# Binding a Pseudoalteromonas beta-propeller with a minibinder

The surface covered by the binder has two parts. One is a stretch of beta strands carrying methionine, valines and alanine, with a proline in the connecting loop. The other is a group of neighbouring loops, where another methionine lies among charged residues and histidines. The target is a 6-bladed beta-propeller from Pseudoalteromonas, and the binder is a 63-residue minibinder built from beta strands.

Target sequence: MERRTFLKTSSYLCASGALPLSAFAANSTLFDFSEQNTQRLDVQTVNKLAVKAPKMSVEAPSGERVSVTLKPAVARRYDALLYVHYEMSNEITVFDINGVQQGTIGLPDGFGSVSDFAIEPSQQLVYLIERGHHQIIVANFYGERLAHIGEFGTEVAAQLNGPRSLTLDDEGHVHVVDSGASSIKVFNNNGAFLYAYGQSRLGKAPIYRALDGTQHVVVTGGQLGDRKWFFDSSIRKLSALN

Starting binder sequence: LSPEYEVLEESDDPIDFNGKLATALFLARKVDDDGETREYVAYRFENPYSGEYYDIPLLLVRN

Co-folded model of the target and the binder:
């Protein structure tokens, strides 16, 4: 119910060019709009925002219904909106720059633990990696599976083994951190493999953290060094930031 | 469930959760990093590709 209302609202508010830029630009204190339009936020940053973590009624072992607070698992900023997936929620919750909930994006049935997601707002698509799975699921904002990208394998470059993070570039290509190959693999929007990079520089568990206003991918090892890299598309290689 | 949790109650009756089948439920407590003892309802799932179990603890609302 709420997902369909949000999707209509989201369609009016973002990606179509209909958003009132002055309203979002005037209230950018929750997000640093001077850096870039897309950014993965850490959980601590989300917890400090003036957003209310959702509560859920669940069943305890006794059979009693109890209330629990959901924990943020993945958060990304896109075009002045904050997209948060809370662990075990069947939705991605969307907040504005003031932390006010604007709506939700429904996840496909059975999605409870998302490793990462990317939003394509102009076509109202979400690209999803489910924890422990080896494909990228392409869905609409209503939870309908439309396509998948990749397949499990270790035999050829086009296969994935333990993908953990992804982002979209300005050409609509999907950059996937493939942990099993210690590299980033790039697919077009039809799911065809294009190329890979980063194998000589990435550790075992890189995360796609941020773009800096270019099409480059910034990947860090989290606690593993706080290292940031730019992807130079002209030579298909990563360059260190510091 | 990680060793930091003290399991208080457990059910292994299958439970549907948002279209995903949990194979066990726990009521547990843990001393958090701030020194406070908190209670959790934890759901156990099986990864369908690896067969490994994983647990998702959810903080119980005390109010």
């Amino acid at each position: 119910m709420e997902r369909r209302t949000f999707l209509k609202t989201s369609s009016y508010l973002c990606a179509s060019g209909a958003l009132p830029l002055s309203a979002f630009a005037a209230n950018s204190t929750l997000f640093d709009f001077s850096e870039q339009n897309t950014q993965r936020l850490d959980v601590q940053t989300v917890n400090k925002l003036a957003v209310k973590a959702p509560k859920m009624s669940v069943e305890a072992p006794s059979g009693e219904r109890v209330s629990v607070t959901l924990k943020p698992a993945v958060a990304r900023r896109y075009d002045a909106l904050l997209y948060v997936h809370y662990e075990m929620s069947n939705e991605i919750t969307v907040f504005d720059i003031n932390g006010v909930q604007q709506g939700t994006i429904g996840l496909p049935d059975g999605f409870g633990s998302v490793s990462d997601f990317a939003i394509e707002p102009s076509q109202q698509l979400v690209y999803l990696i489910e924890r422990g799975h080896h494909q990228i699921i392409v869905a609409n904002f209503y939870g309908e599976r439309l396509a998948h990208i990749g397949e499990f394998g270790t035999e050829v470059a086009a296969q994935l083994n333990g993908p953990r993070s992804l982002t979209l570039d300005d050409e609509g290509h999907v950059h996937v951190v493939d942990s099993g190959a210690s590299s980033i693999k790039v697919f077009n929007n039809n799911g065809a493999f294009l190329y890979a990079y980063g194998q000589s520089r990435l550790g075992k568990a890189p995360i796609y953290r941020a773009l800096d206003g270019t099409q480059h991918v910034v990947v860090t090892g989290g606690q593993l060094g706080d290292r940031k890299w730019f992807f130079d598309s002209s030579i298909r290689k990563l360059s260190a930031l510091n | 469930l990680s060793p930091e949790y003290e399991v208080l109650e457990e059910s292994d009756d299958p439970i549907d959760f948002n279209g995903k089948l949990a194979t066990a439920l726990f009521l547990a407590r843990k001393v958090d990093d701030d020194g406070e003892t908190r209670e959790y309802v934890a759901y156990r799932f099986e990864n369908p590709y690896s067969g490994e179990y994983y647990d998702i603890p959810l903080l119980l609302v005390r109010n």

All structures and effects described here come from computational prediction, and real binding may differ. Each mutant is compared with the parent, meaning the best design up to that point. Substitutions are always in the binder.

## 1. L59F

Binder L59, in strand 5, forms a backbone-to-backbone hydrogen bond with target T69. The predicted call on L59F is that it does little to binding.

F59 keeps that bond, which does not involve the side chain and so probably explains the tolerance. Binder N47 also gains contact with target G132. The starting design remains the parent.

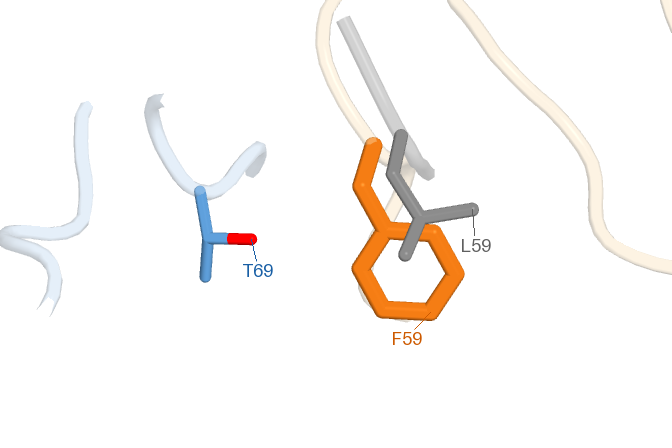
L59F beside target T69, with the old side chain in gray, the new one in orange and target residues in blue. Only one of the repeated predictions is pictured each time, with dashes for its possible hydrogen bonds; the description keeps to bonds found in a majority of the models.

## 2. V41A

Binder V41, in strand 4, rests against target V68. Should V41A be adopted, the target is expected to be held far more weakly.

The mutant cannot be placed reliably on the target. Alanine lacks valine's two methyl groups, so it probably leaves a gap in a hydrophobic contact. V41 stays.

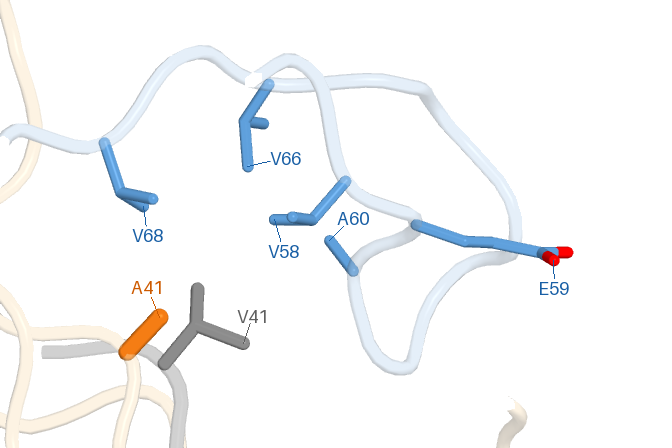
V41A with target V58, E59, A60, V66 and V68.

## 3. F26I+Y54V

Binder F26, in strand 3, only grazes target P61, while binder Y54, in strand 5, lies against target R131. In a word, the prediction for F26I+Y54V is worse.

Both new residues keep the same partners. Valine may cover the arginine less well than an aromatic ring does, or isoleucine may support the binder's fold less well, but the two effects cannot be separated. Neither substitution is kept.

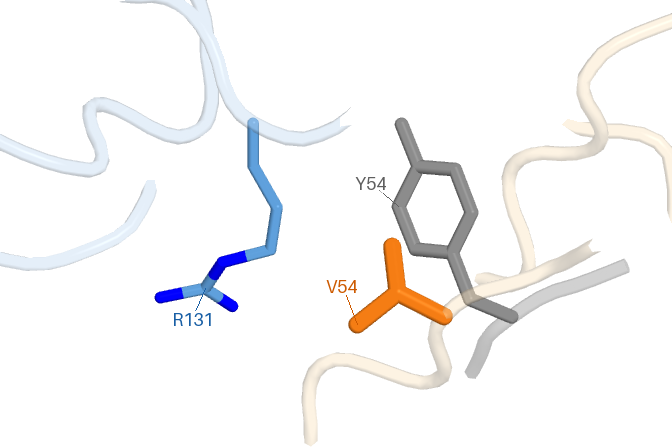
Y54V beside target R131.

## 4. I56Y

Binder I56, in strand 5, touches target E87 and M88. The I56Y substitution leaves predicted affinity about the same.

Tyrosine meets the same residues, and binder E9 gains a hydrogen bond to the backbone of target S62. The site seems to have room for a ring without rewarding it. The parent keeps I56.

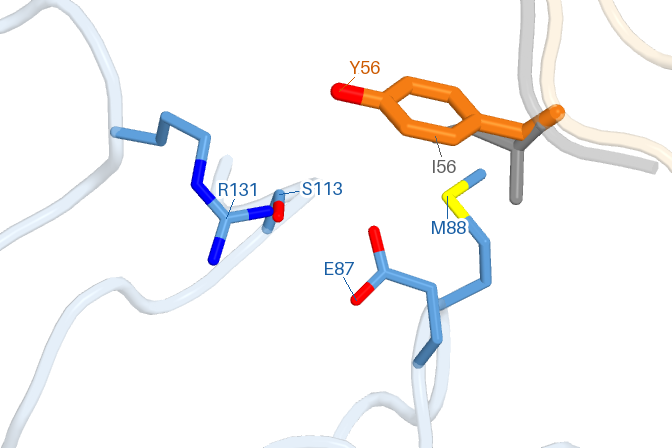
I56Y with target E87, M88, S113 and R131.

## 5. L59V

Binder L59 pairs through its main chain with target T69. For L59V, the computed verdict is essentially no change in binding.

The hydrogen bond persists, and binder I15 picks up contact with target E59. A smaller, beta-branched side chain does as well as the larger phenylalanine, suggesting that the backbone does the work here. The parent is unchanged.

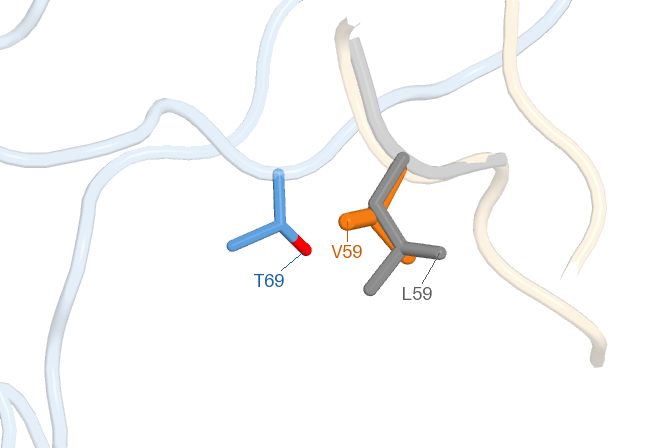
L59V beside target T69.

## 6. Y43R

Binder Y43, in strand 4, leans on target V58 and hydrogen-bonds to the backbone of target E59. With Y43R in place, the target is predicted to be held more weakly.

No dependable bound arrangement emerges, so arginine's contacts are unknown. One plausible cost is bringing a charged group up against a hydrophobic patch. The substitution is dropped.

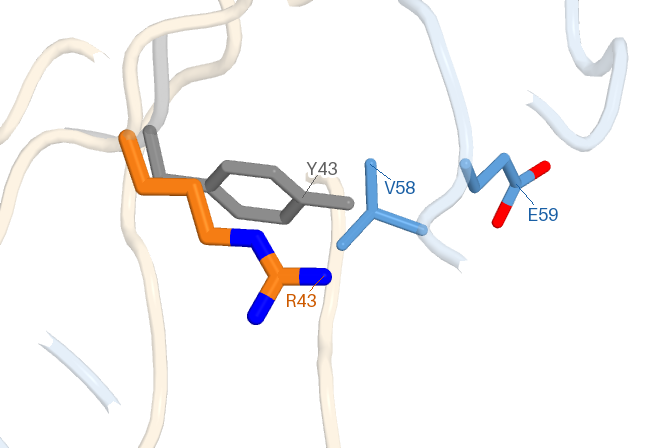
Y43R with target V58 and E59.

## 7. L58V

Binder L58, in strand 5, sits against target V68. Summed up briefly, the modelled result of L58V is far worse.

The prediction does not settle on a complex. Valine is hydrophobic and suits strands, but it is shorter than leucine and may fail to reach the target. As with V41A, trimming a side chain facing target V68 is costly. L58 is retained.

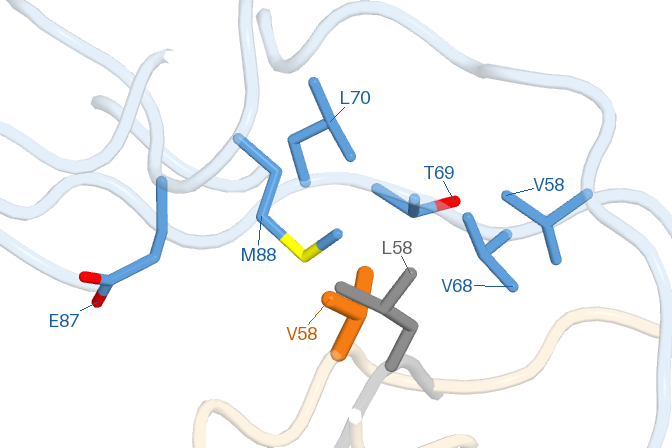
L58V with target V58, V68, T69, L70, E87 and M88.

## 8. L27H+L58V

Binder L27, in strand 3, contacts target P61, and binder L58 contacts target V68. The L27H+L58V pair severely compromises predicted affinity.

Again the binder's placement is uncertain. L58V alone is enough for a large loss, so this mutant says little about histidine at position 27. Both leucines stay.

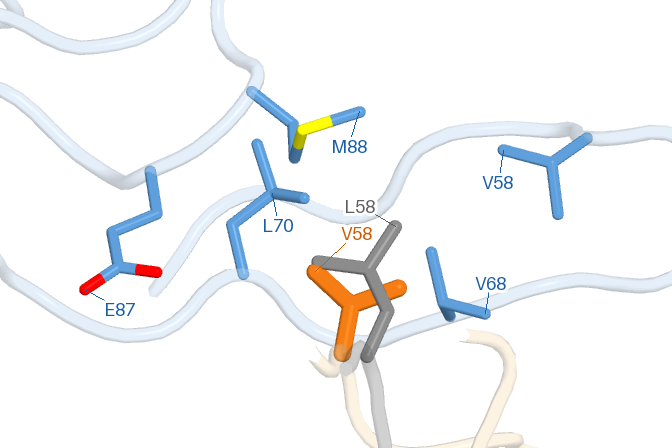
L58V in the double mutant, with target V58, V68, L70, E87 and M88.

## 9. S11N

Binder S11, in strand 1, touches target P61. The predicted call on S11N is that it enhances binding.

N11 keeps the contact and adds a hydrogen bond to the backbone of target P61. Asparagine reaches farther than serine, which likely lets its amide donate to the proline's carbonyl. Elsewhere, binder L25 meets target E59, and binder Y49 meets target F152. This mutant becomes the parent.

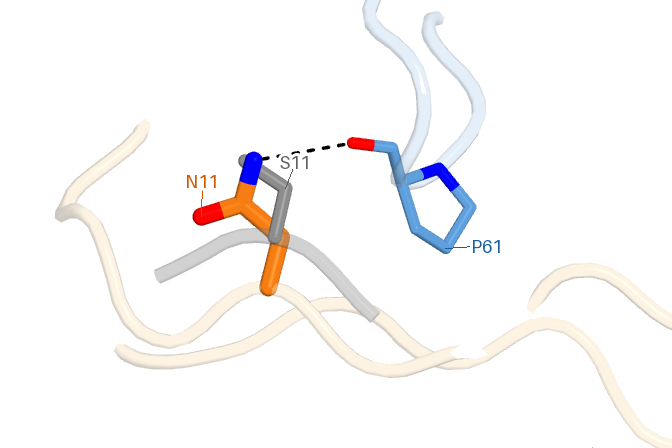
S11N beside target P61.

## 10. F26V+V61M

Binder F26 skims target P61. Binder V61, in the loop after strand 5, contacts target K55, S67, V68 and T69, and shares a backbone hydrogen bond with that serine. Should F26V+V61M be adopted, the expected hold on the target is much weaker.

Both positions keep their contacts, but others shift. Binder Y43 loses its hydrogen bond to target E59, and binder Y49 leaves target F152. Meanwhile, binder E9 touches target S62 and bonds to its backbone, and binder L58 reaches target L70. The longer methionine may reseat the binder, or losing the ring at position 26 may disturb its sheet. Neither substitution can be blamed alone, and neither is carried forward.

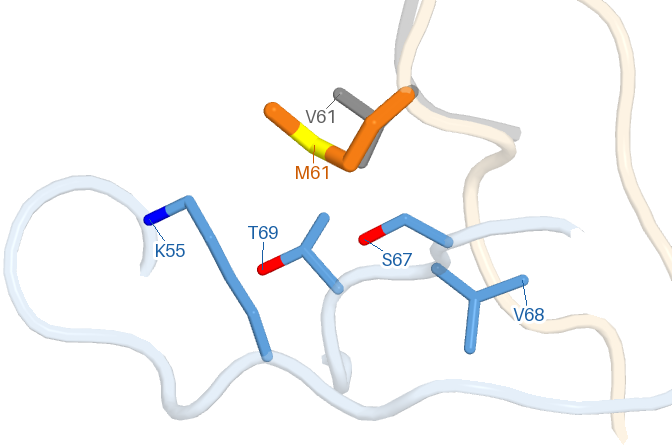
V61M with target K55, S67, V68 and T69.

## 11. L59I+L60F

In strand 5, binder L59 bonds to the backbone of target T69, and binder L60 rests on target V66. In short, the prediction for L59I+L60F is much worse.

There is no trustworthy model of this complex. Since position 59 tolerates phenylalanine and valine, suspicion falls on L60F, whose ring may be too bulky beside target V66, although it is not tested alone. The S11N design remains the parent.

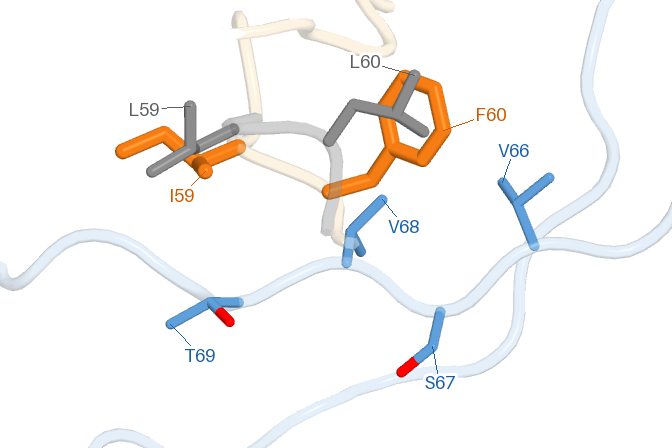
L59I+L60F with target V66, S67, V68 and T69.

## 12. Y43V

Binder Y43 contacts target V58 and hydrogen-bonds to the main chain of target E59. The Y43V substitution boosts predicted affinity.

V43 makes no consistent contact with the target. Binder L59 gains packing against target T69 as binder V61 loses it, and binder L25 parts from target A60. These contacts do not explain the gain. Perhaps a compact, strand-favoring residue steadies the sheet or eases its fit, which the long, charged arginine would not do. Y43V joins S11N in the parent.

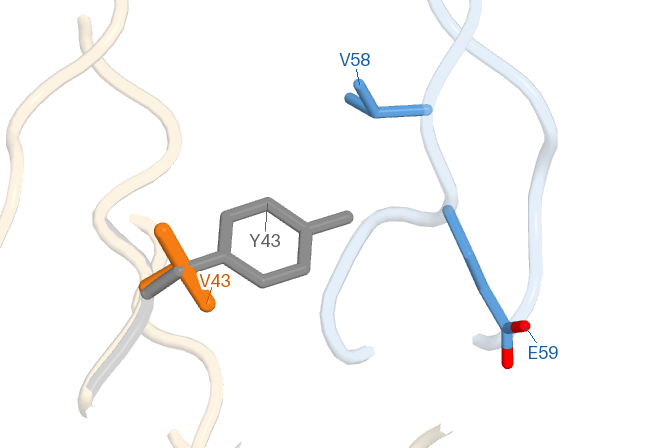
Y43V with target V58 and E59.

## 13. F26Y

Binder F26 makes only glancing contact with target P61. For F26Y, the computed verdict is no appreciable effect on binding.

Y26 is just as peripheral, so its hydroxyl probably has nothing to offer the target. Both mutants that remove this ring fare worse, but each carries a second substitution, so a need for the ring is unproven. The parent keeps F26.

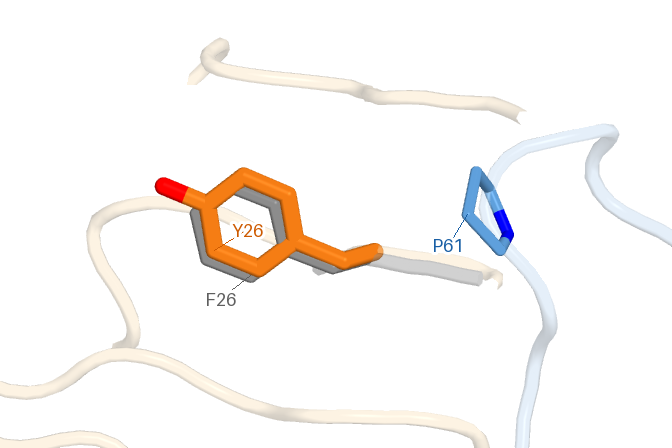
F26Y beside target P61.

## 14. F17I+L25T

Binder F17, in strand 2, lies against target M56, V58 and M88, and binder L25, in strand 3, touches target P61. With F17I+L25T adopted, the target is predicted to be held more tightly.

I17 keeps both methionines but gives up target V58, while T25 still meets target P61. Binder V41 gains contact with target A60. Both new residues are smaller and beta-branched, which may favor the strands and let the sheet settle closer. The credit belongs to the pair, and both enter the parent.

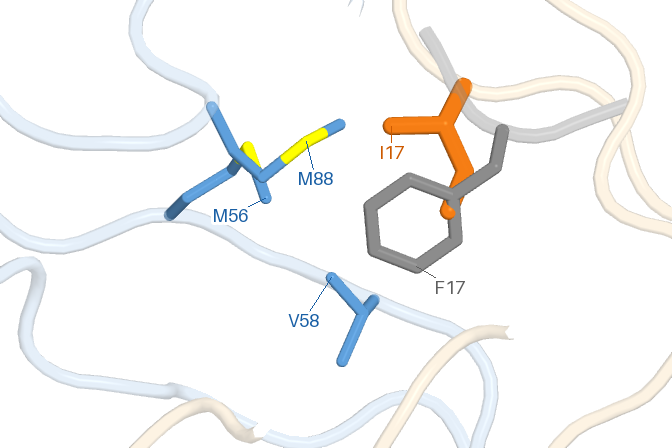
F17I with target M56, V58 and M88.

## 15. I15W+L59M

Binder I15, in strand 2, touches target E59, while binder L59 now packs against target T69 as well as bonding to its backbone. In a word, the modelled outcome of I15W+L59M is worse.

W15 reaches target V58 in addition to E59. M59 keeps the backbone bond but loses the packing, and binder V41 loses target A60. The bulky tryptophan may prop the surfaces apart, though methionine could also contribute. The parent stands.

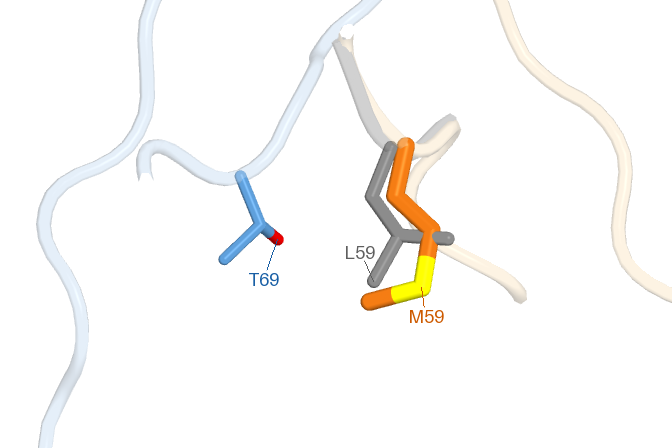
L59M beside target T69.

## What this target wants from a binder

The best design is S11N+F17I+L25T+Y43V. It is predicted to be far better than the start, and its interface is modelled with confidence.

Final binder sequence: LSPEYEVLEENDDPIDINGKLATATFLARKVDDDGETREYVAVRFENPYSGEYYDIPLLLVRN

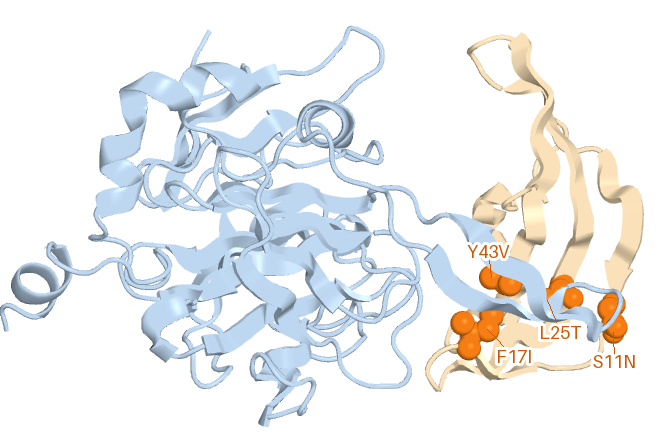
The whole final complex, with the target in pale blue, the binder in pale orange and side chains that differ from the start as orange spheres.

The predictions favor a hydrophobic centre over target V68, supplied by binder V41 and L58. Beside it, binder residues 59 and 61 pair through their backbones with target T69 and S67, and position 59 accepts leucine, valine or phenylalanine. Around target P61, the favored binder has asparagine at 11 for a hydrogen bond to the target backbone, with T25 and L27 packing nearby. Compact, beta-branched residues are preferred at binder position 43 and, as a pair, at 17 and 25.

On the loop side, target M88 is covered by binder I17, F45, L58 and I56, where tyrosine also serves. Binder N18 hydrogen-bonds to target M88 and G110, binder K20 forms a salt bridge with target E130, and binder Y49 lies against target H133, H134 and F152, though no mutant tests these three positions.

The predictions argue most clearly against shortening binder V41 or L58, and also against arginine at 43. With less certainty, because the evidence comes from paired substitutions, they discourage larger side chains at binder positions 15, 60 and 61 and the loss of the aromatic rings at 26 and 54.